The target is an iron ABC transporter from Alphaproteobacteria.

Target sequence: MRRLLLLPLLTILLGAAPPPPAAPRRIVSLNLCADQYLLALADRGQIAALTNFARDPQMSAVAAAARSVPITRGGAEEVLALRPDLVIATPGRRRETMAQLRGRSIATLDLVPAESYAEIRAQVRMVAAAVGHPERGTALIARMDAALARIPRDAGHRATAAYYQRRGYLTGTGTLVDDLMHRVGLTNLAARLGKPALARVGLEEMARARPDYLIVETATDQVTDQGIELLHHPLLGTIPRLKLPEAWTVCGGPAYVLAADSLARQLRRRGR

Starting minibinder, 68 residues: MTLEELEDEFDKGVEKLKKSGKKEKVYSYERMMDLIEDSEDSDDFDDEDKRYIARMKLIMYRLFFADE

A model of the two together, with the target as the first chain:
């Protein structure tokens, strides 16, 4: 009895596409950065819950749109009660919740925060496919690319900027904000200082470094605690400031375009 | 625990992550992320504090995955 080998028929595979898997009907997000993609790419009826930060305008660029969608805090019992067929999460987080999902064979998708526009485009494609609407991903990327093409890439004239945060944190190279700086023609002070992706830089060191701009988050405009006071010190008082809502830089996503446009407009007004 | 005390622990965690070898880096990351997630869920912190706690979570992800 000859083994008729199933190896032979490459042409059978080329001639018949399998039916696409059914699109998920009850998606739960446990990842703040995924909330933007889901609201942009999924049908509302597909979204069982977003993160509880999705409705916070200081953390989410889509807070207004998120008001019509249920939220979850991500505990295992709450998530299972939502009866999800897809959960979008962060690698290695919510371990108890994720273990219970695996025990029930519920599909999961992990996202890490994007650190460049190229990574944002890749995540748009990945989430669009996962929600069953790959054409919406293509359309969103085309809109984002077109919007960015209208933003001057030389608005910063190679001026040095420092993304300087509460408690003296300076954002370094290989980060989303670094990518954003280069996008608008700024150079990152952290590279000149030889700092890693994140470093604490004291007030005197920052004042001596004399960047052309500080980029600061709008949530730090008011002094509400000691962590913010450093940003308001008179030693920094002669350095011009560019302001961004933290909701546009906390995660990548489509808000990258808003951040780039805002920085370019502010730089144009200062006319260095 | 106060936000300032948590931020002090976060600052130590950032420095430890930078200095650690591969195995110790994973332990430091997981311990810090457990503290951050417990703090996100705690009633000890108000809504403003929880924004900063969520930022610590994202920063810790970025630091850990920058070396991957």
């Amino acid at each position: 009895m000859r083994r008729l080998l199933l190896l032979p028929l490459l042409t059978i595979l080329l001639g018949a596409a399998p039916p696409p898997p059914a699109a998920p009907r009850r998606i739960v997000s446990l990842n703040l950065c995924a909330d933007q993609y889901l609201l942009a790419l999924a049908d509302r009826g597909q979204i069982a819950a977003l993160t509880n930060f999705a409705r916070d305008p200081q953390m989410s660029a889509v807070a207004a749109a998120a008001r019509s969608v249920p939220i979850t805090r991500g505990g295992a019992e709450e998530v299972l009660a939502l009866r999800p067929d897809l959960v979008i999460a962060t690698p290695g987080r919510r371990r108890e919740t994720m273990a219970q999902l695996r025990g029930r064979s519920i599909a999961t998708l992990d996202l890490v925060p994007a650190e460049s526009y190229a990574e944002i485009r890749a995540q748009v494609r990945m989430v669009a496919a996962a929600v069953g609407h790959p054409e919406r991903g293509t359309a969103l990327i085309a809109r984002m690319d077109a919007a960015l093409a209208r933003i001057p890439r030389d608005a910063g004239h190679r001026a040095t900027a420092a993304y300087y945060q509460r408690r003296g944190y300076l954002t370094g190279t290989g980060t989303l904000v670094d990518d954003l700086m280069h996008r608008v023609g700024l150079t990152n002070l952290a590279a000149r200082l030889g700092k890693p992706a994140l470093a604490r830089v004291g007030l005197e060191e920052m004042a001596r470094a004399r960047p052309d701009y500080l980029i600061v988050e709008t949530a730090t405009d008011q002094v509400t605690d000691q962590g913010i006071e450093l940003l308001h010190h008179p030693l920094l008082g002669t350095i011009p400031r560019l302001k961004l809502p933290e909701a546009w830089t906390v995660c990548g996503g489509p808000a990258y375009v808003l951040a780039a446009d805002s920085l370019a407009r502010q730089l144009r007004r200062r006319g260095r | 625990m106060t936000l300032e005390e948590l931020e002090d622990e976060f600052d130590k965690g950032v420095e430890k992550l930078k200095k650690s070898g591969k195995k110790e880096k994973v332990y430091s990351y997981e311990r810090m992320m457990d503290l951050i997630e417990d703090s996100e869920d705690s009633d000890d912190f108000d809504d403003e504090d929880k924004r900063y706690i969520a930022r610590m979570k994202l920063i810790m992800y970025r630091l850990f995955f920058a070396d991957e």

All structures here are computed, and every verdict on binding is a prediction from a modelled interface, not a measurement.

## Mutant 1: K18R

Binder K18, in helix 1, hydrogen-bonds to the backbone of target L198. Swapping it for arginine is expected to make little difference, so the starting design remains the incumbent. R18 rests against target P196 but loses the hydrogen bond, perhaps an even trade.

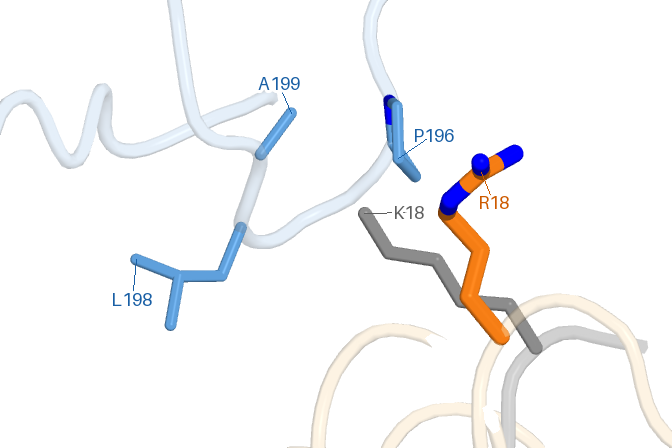
K18R near target P196, L198 and A199, with the old side chain gray, the new one orange and target residues blue. Dashes in these pictures mark polar contacts in a single prediction; only those that persist from model to model count as bonds in the text.

## Mutant 2: E4N+E7I

In helix 1, binder E4 grazes target Q226, while E7 forms salt bridges with target R166 and R167. The pair is expected to hurt and is dropped. The binder can no longer be placed reliably. Losing an acid beside those arginines is a plausible cause, though neither swap is tested alone.

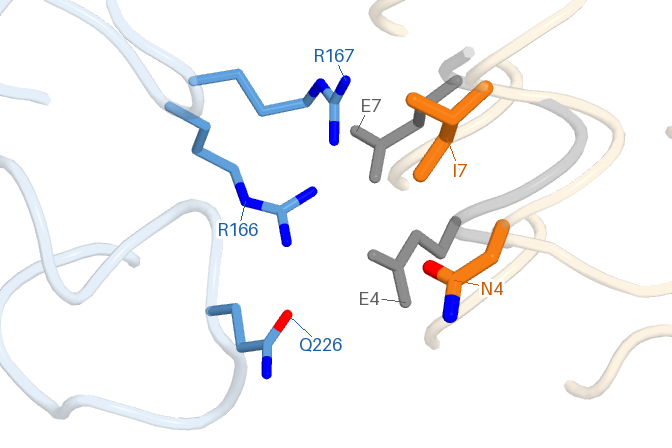
E4N+E7I with target R166, R167 and Q226.

## Mutant 3: V14I+D41G

Binder V14, in helix 1, brushes target Y169, and D41, in helix 2, pairs with target R94. Together the swaps are expected to hurt, and the incumbent stays. There is no dependable binding geometry to inspect. Isoleucine might crowd its neighbors, or glycine might loosen helix 2 while removing a charge.

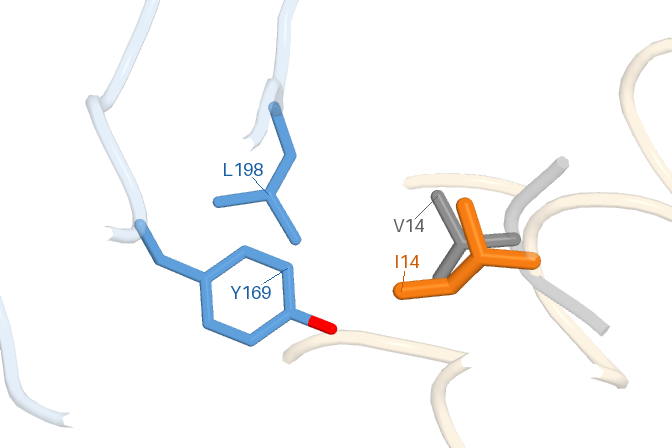
V14I with target Y169 and L198.

## Mutant 4: K18N

Binder K18, with its hydrogen bond to the target L198 backbone, now becomes asparagine. This is expected to help greatly, and the mutant becomes the incumbent.

N18 both keeps that bond and touches target P196, whereas lysine and arginine each manage only one of these. A short, neutral amide may also suit this arginine-rich surface better. Elsewhere, binder V14 meets target L198, and binder Y61 and R62 gain hydrogen bonds to the target backbone, although binder D8 and D41 lose salt bridges.

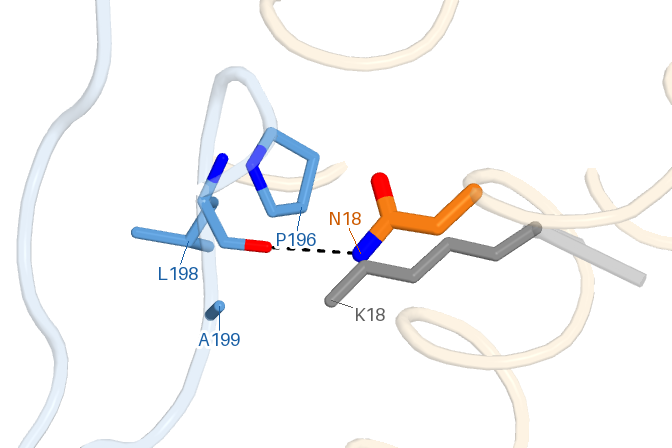
K18N with target P196, L198 and A199.

## Mutant 5: E7H+Y29F

Binder E7 pairs with target R166 and R167, and Y29, in helix 2, leans on target R93. These swaps are expected to hurt badly and are discarded. H7 hydrogen-bonds to R167 but forms no salt bridges, and F29 has no lasting contact. The lost acid is again a suspect, but the missing tyrosine hydroxyl may matter too.

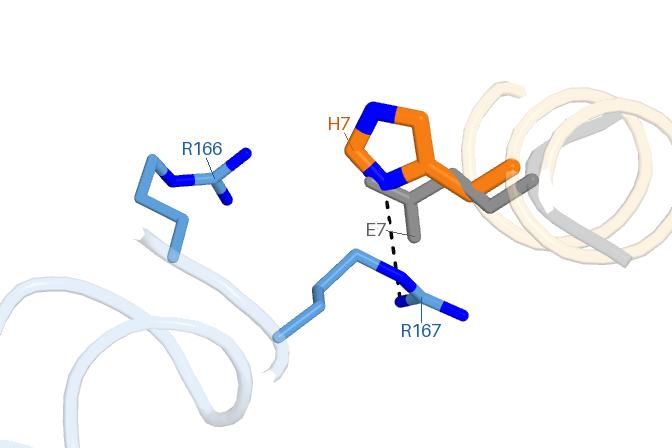
E7H with target R166 and R167.

## Mutant 6: L58A

In helix 3, binder L58 sits against target V250. Trimming it to alanine is expected to hurt, so leucine stays. A58 hardly reaches V250, which suggests that the lost hydrophobic packing outweighs the salt bridges regained by binder D8 and D41.

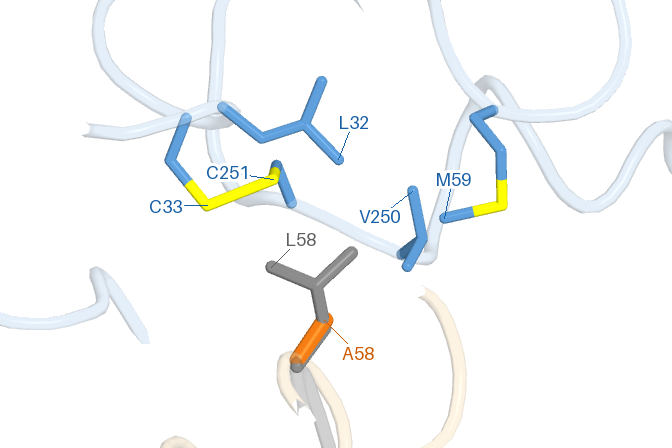
L58A with target L32, C33, M59, V250 and C251.

## Mutant 7: Y52K+R55K

Also in helix 3, binder Y52 lies against target R166, while R55 touches target M59 and pairs with target E217 and E246. The combination is expected to help, and both swaps carry forward.

K52 gains a salt bridge to target D225, despite sitting near the positive R166. K55 keeps both acidic partners, and binder L58 now reaches target C251. The added charge pair or a better fit of the slimmer K55 could explain the gain.

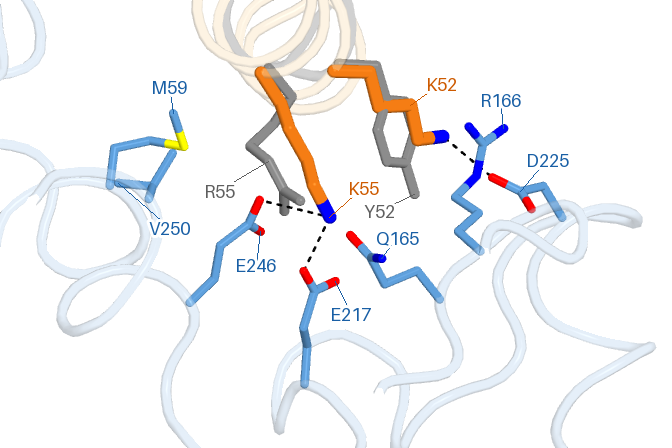
Y52K+R55K with target M59, R166, E217, D225 and E246.

## Mutant 8: Y61Q+A66I

Binder Y61, in helix 3, contacts target T90 and P113, while loop residue A66 has no regular partner. This mutant is expected to help and takes over as the incumbent. Q61 retains only T90, I66 makes no steady contact, and binder Y29 and L58 lose some packing. The contacts do not explain the gain.

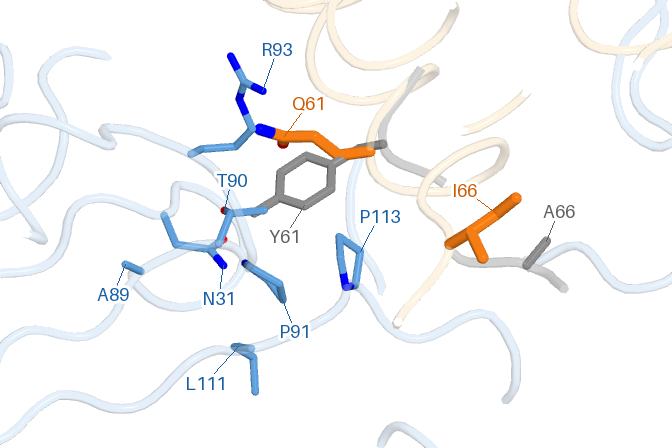
Y61Q+A66I with target residues including T90, P91 and P113.

## Mutant 9: R51Q+R62K

Both binder arginines lie in helix 3. R51 pairs with target D56 and touches Q58 and M59, while R62 pairs with target E115 beside P113. Replacing them is expected to hurt, so both stay.

Q51 hydrogen-bonds to D56 but loses M59. K62 hydrogen-bonds to the target backbone at T249 and V250. Neither keeps its salt bridge, a likely cost that cannot be divided between the swaps.

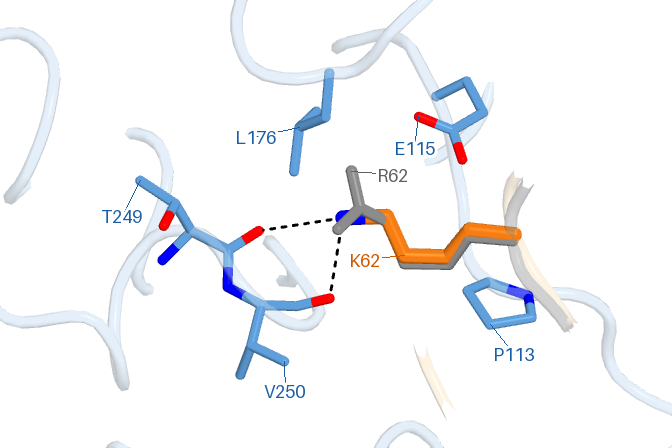
R62K with target P113, E115, T249 and V250.

## Mutant 10: A54L

Binder A54, in helix 3, touches target F53. Leucine here is expected to be neutral and is not kept. It reaches target L32 and M59 as well as F53, so there seems to be room for bulk but little reward for it.

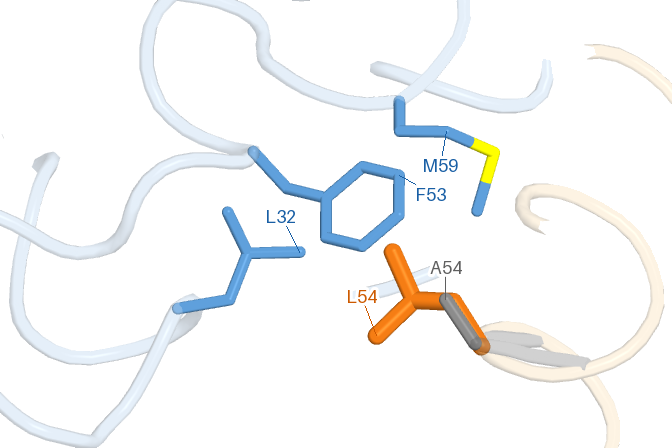
A54L with target L32, F53 and M59.

## Mutant 11: F65H

Binder loop residue F65 rests on target P91. Histidine is expected neither to help nor to hurt, leaving the incumbent in place. H65 keeps P91 and adds target V112, suggesting that either ring can serve here.

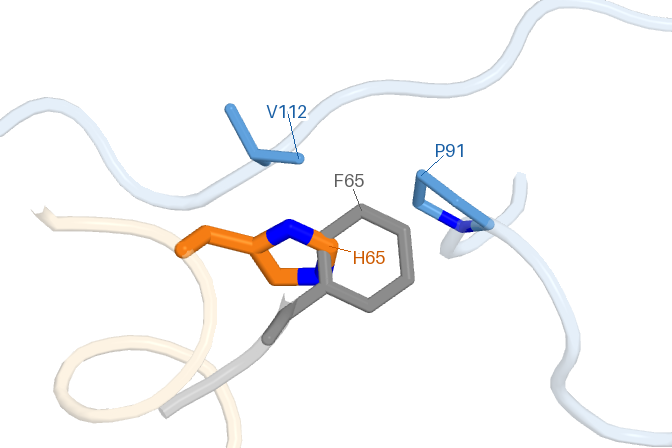
F65H with target P91 and V112.

## Mutant 12: E48S

Binder E48, in helix 3, sits near another acid, target D225. No real change is expected from serine, and E48 stays. S48 removes the like-charge pairing but finds no steady partner, so any repulsion is probably mild.

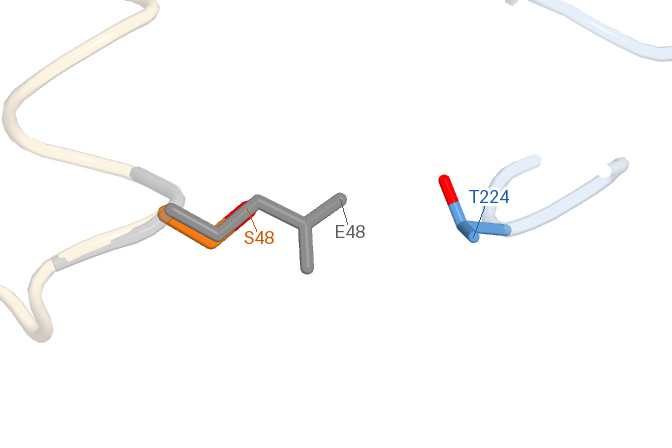
E48S with target T224.

## Mutant 13: E37S+E40D

In helix 2, binder E37 forms a salt bridge with target R93, and E40 skims target R73. The swaps are expected to hurt and are set aside. S37 and D40 only graze R93, binder E30 loses its bridge to target R95, and binder K57 ends up near the positive R93. Poorer charge matching around these arginines is the likely reason.

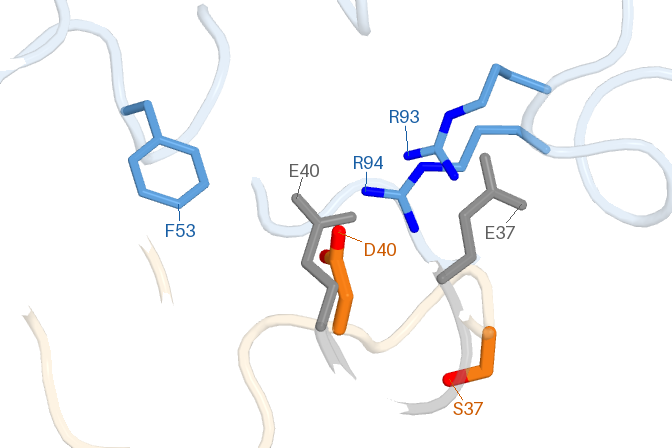
E37S+E40D with target F53, R93 and R94.

## Mutant 14: D41E+K52Y

Binder D41 now only brushes target R94, while K52 pairs with target D225 beside R166. Binding is expected to stay about level, so the incumbent holds. E41 has no stable contact, and Y52 lies against R166 without the D225 bridge. That bridge therefore looks dispensable, although a regained one between binder D8 and target R167 may compensate.

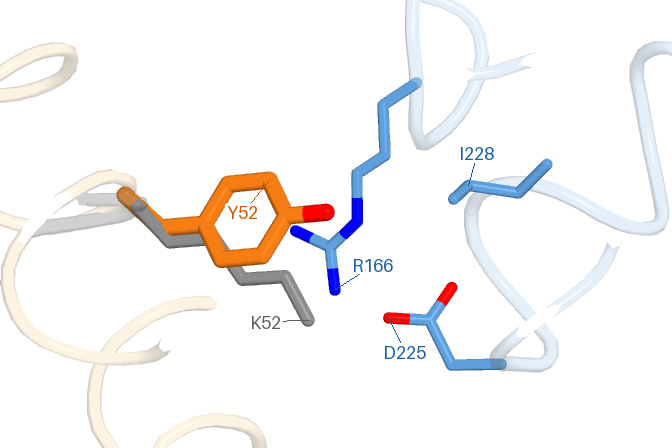
K52Y with target R166, D225 and I228.

## Mutant 15: D43E

Binder D43 lies in a loop with no consistent target contact. The swap is expected to have little effect and is not adopted. E43 is equally unengaged and carries the same charge, which probably explains the result.

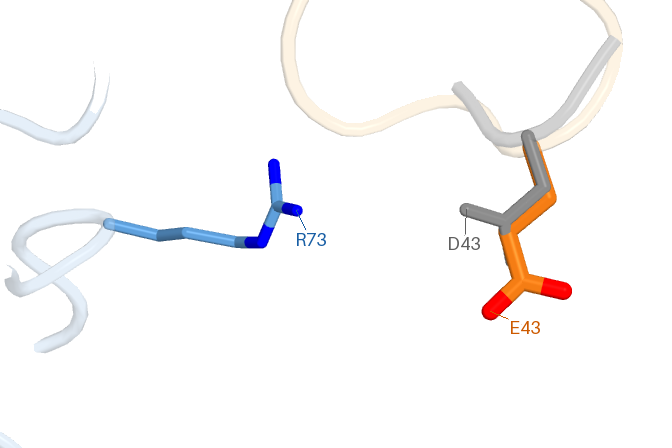
D43E with target R73.

## The design and what the target wants

The best design is mutant 8, carrying K18N+Y52K+R55K+Y61Q+A66I. It is predicted to bind far better than the start, with a confidently modelled interface.

Final sequence: MTLEELEDEFDKGVEKLNKSGKKEKVYSYERMMDLIEDSEDSDDFDDEDKRKIAKMKLIMQRLFFIDE

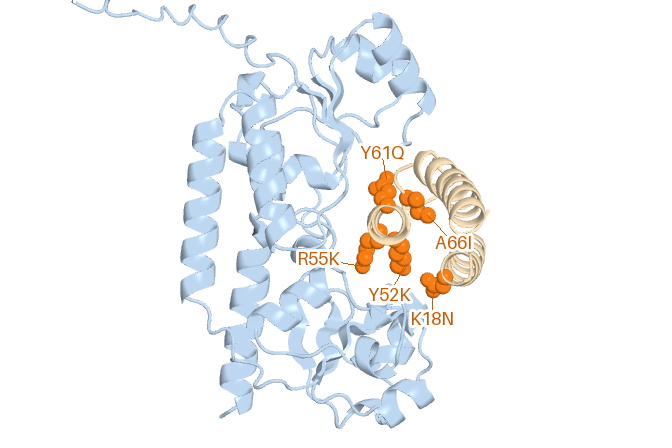
The final complex, with the target pale blue, the binder pale orange and side chains that differ from the start as orange spheres.

The predictions favor acids facing the target's arginines: binder E7 and D11 at the patch of R166, R167 and R200, and binder E30, D34 and E37 at the patch of R93 and R95. At binder position 18, they favor the short, neutral asparagine, which meets target P196 and the L198 backbone and gives the only gain traced to a single swap.

Helix 3 is predicted to do best with positive side chains facing acids: binder R51 at target D56, K55 at target E217 and E246, and R62 at target E115. Among these sits the hydrophobic binder L58, against target V250. Binder Q61 and I66 are favored as a pair, for unclear reasons.

The predictions argue against shrinking L58 and, on the evidence of paired swaps, against giving up the salt bridges of binder E7, E37, R51 and R62. Extra contacts alone, as at binder positions 54 and 65, bring no expected gain.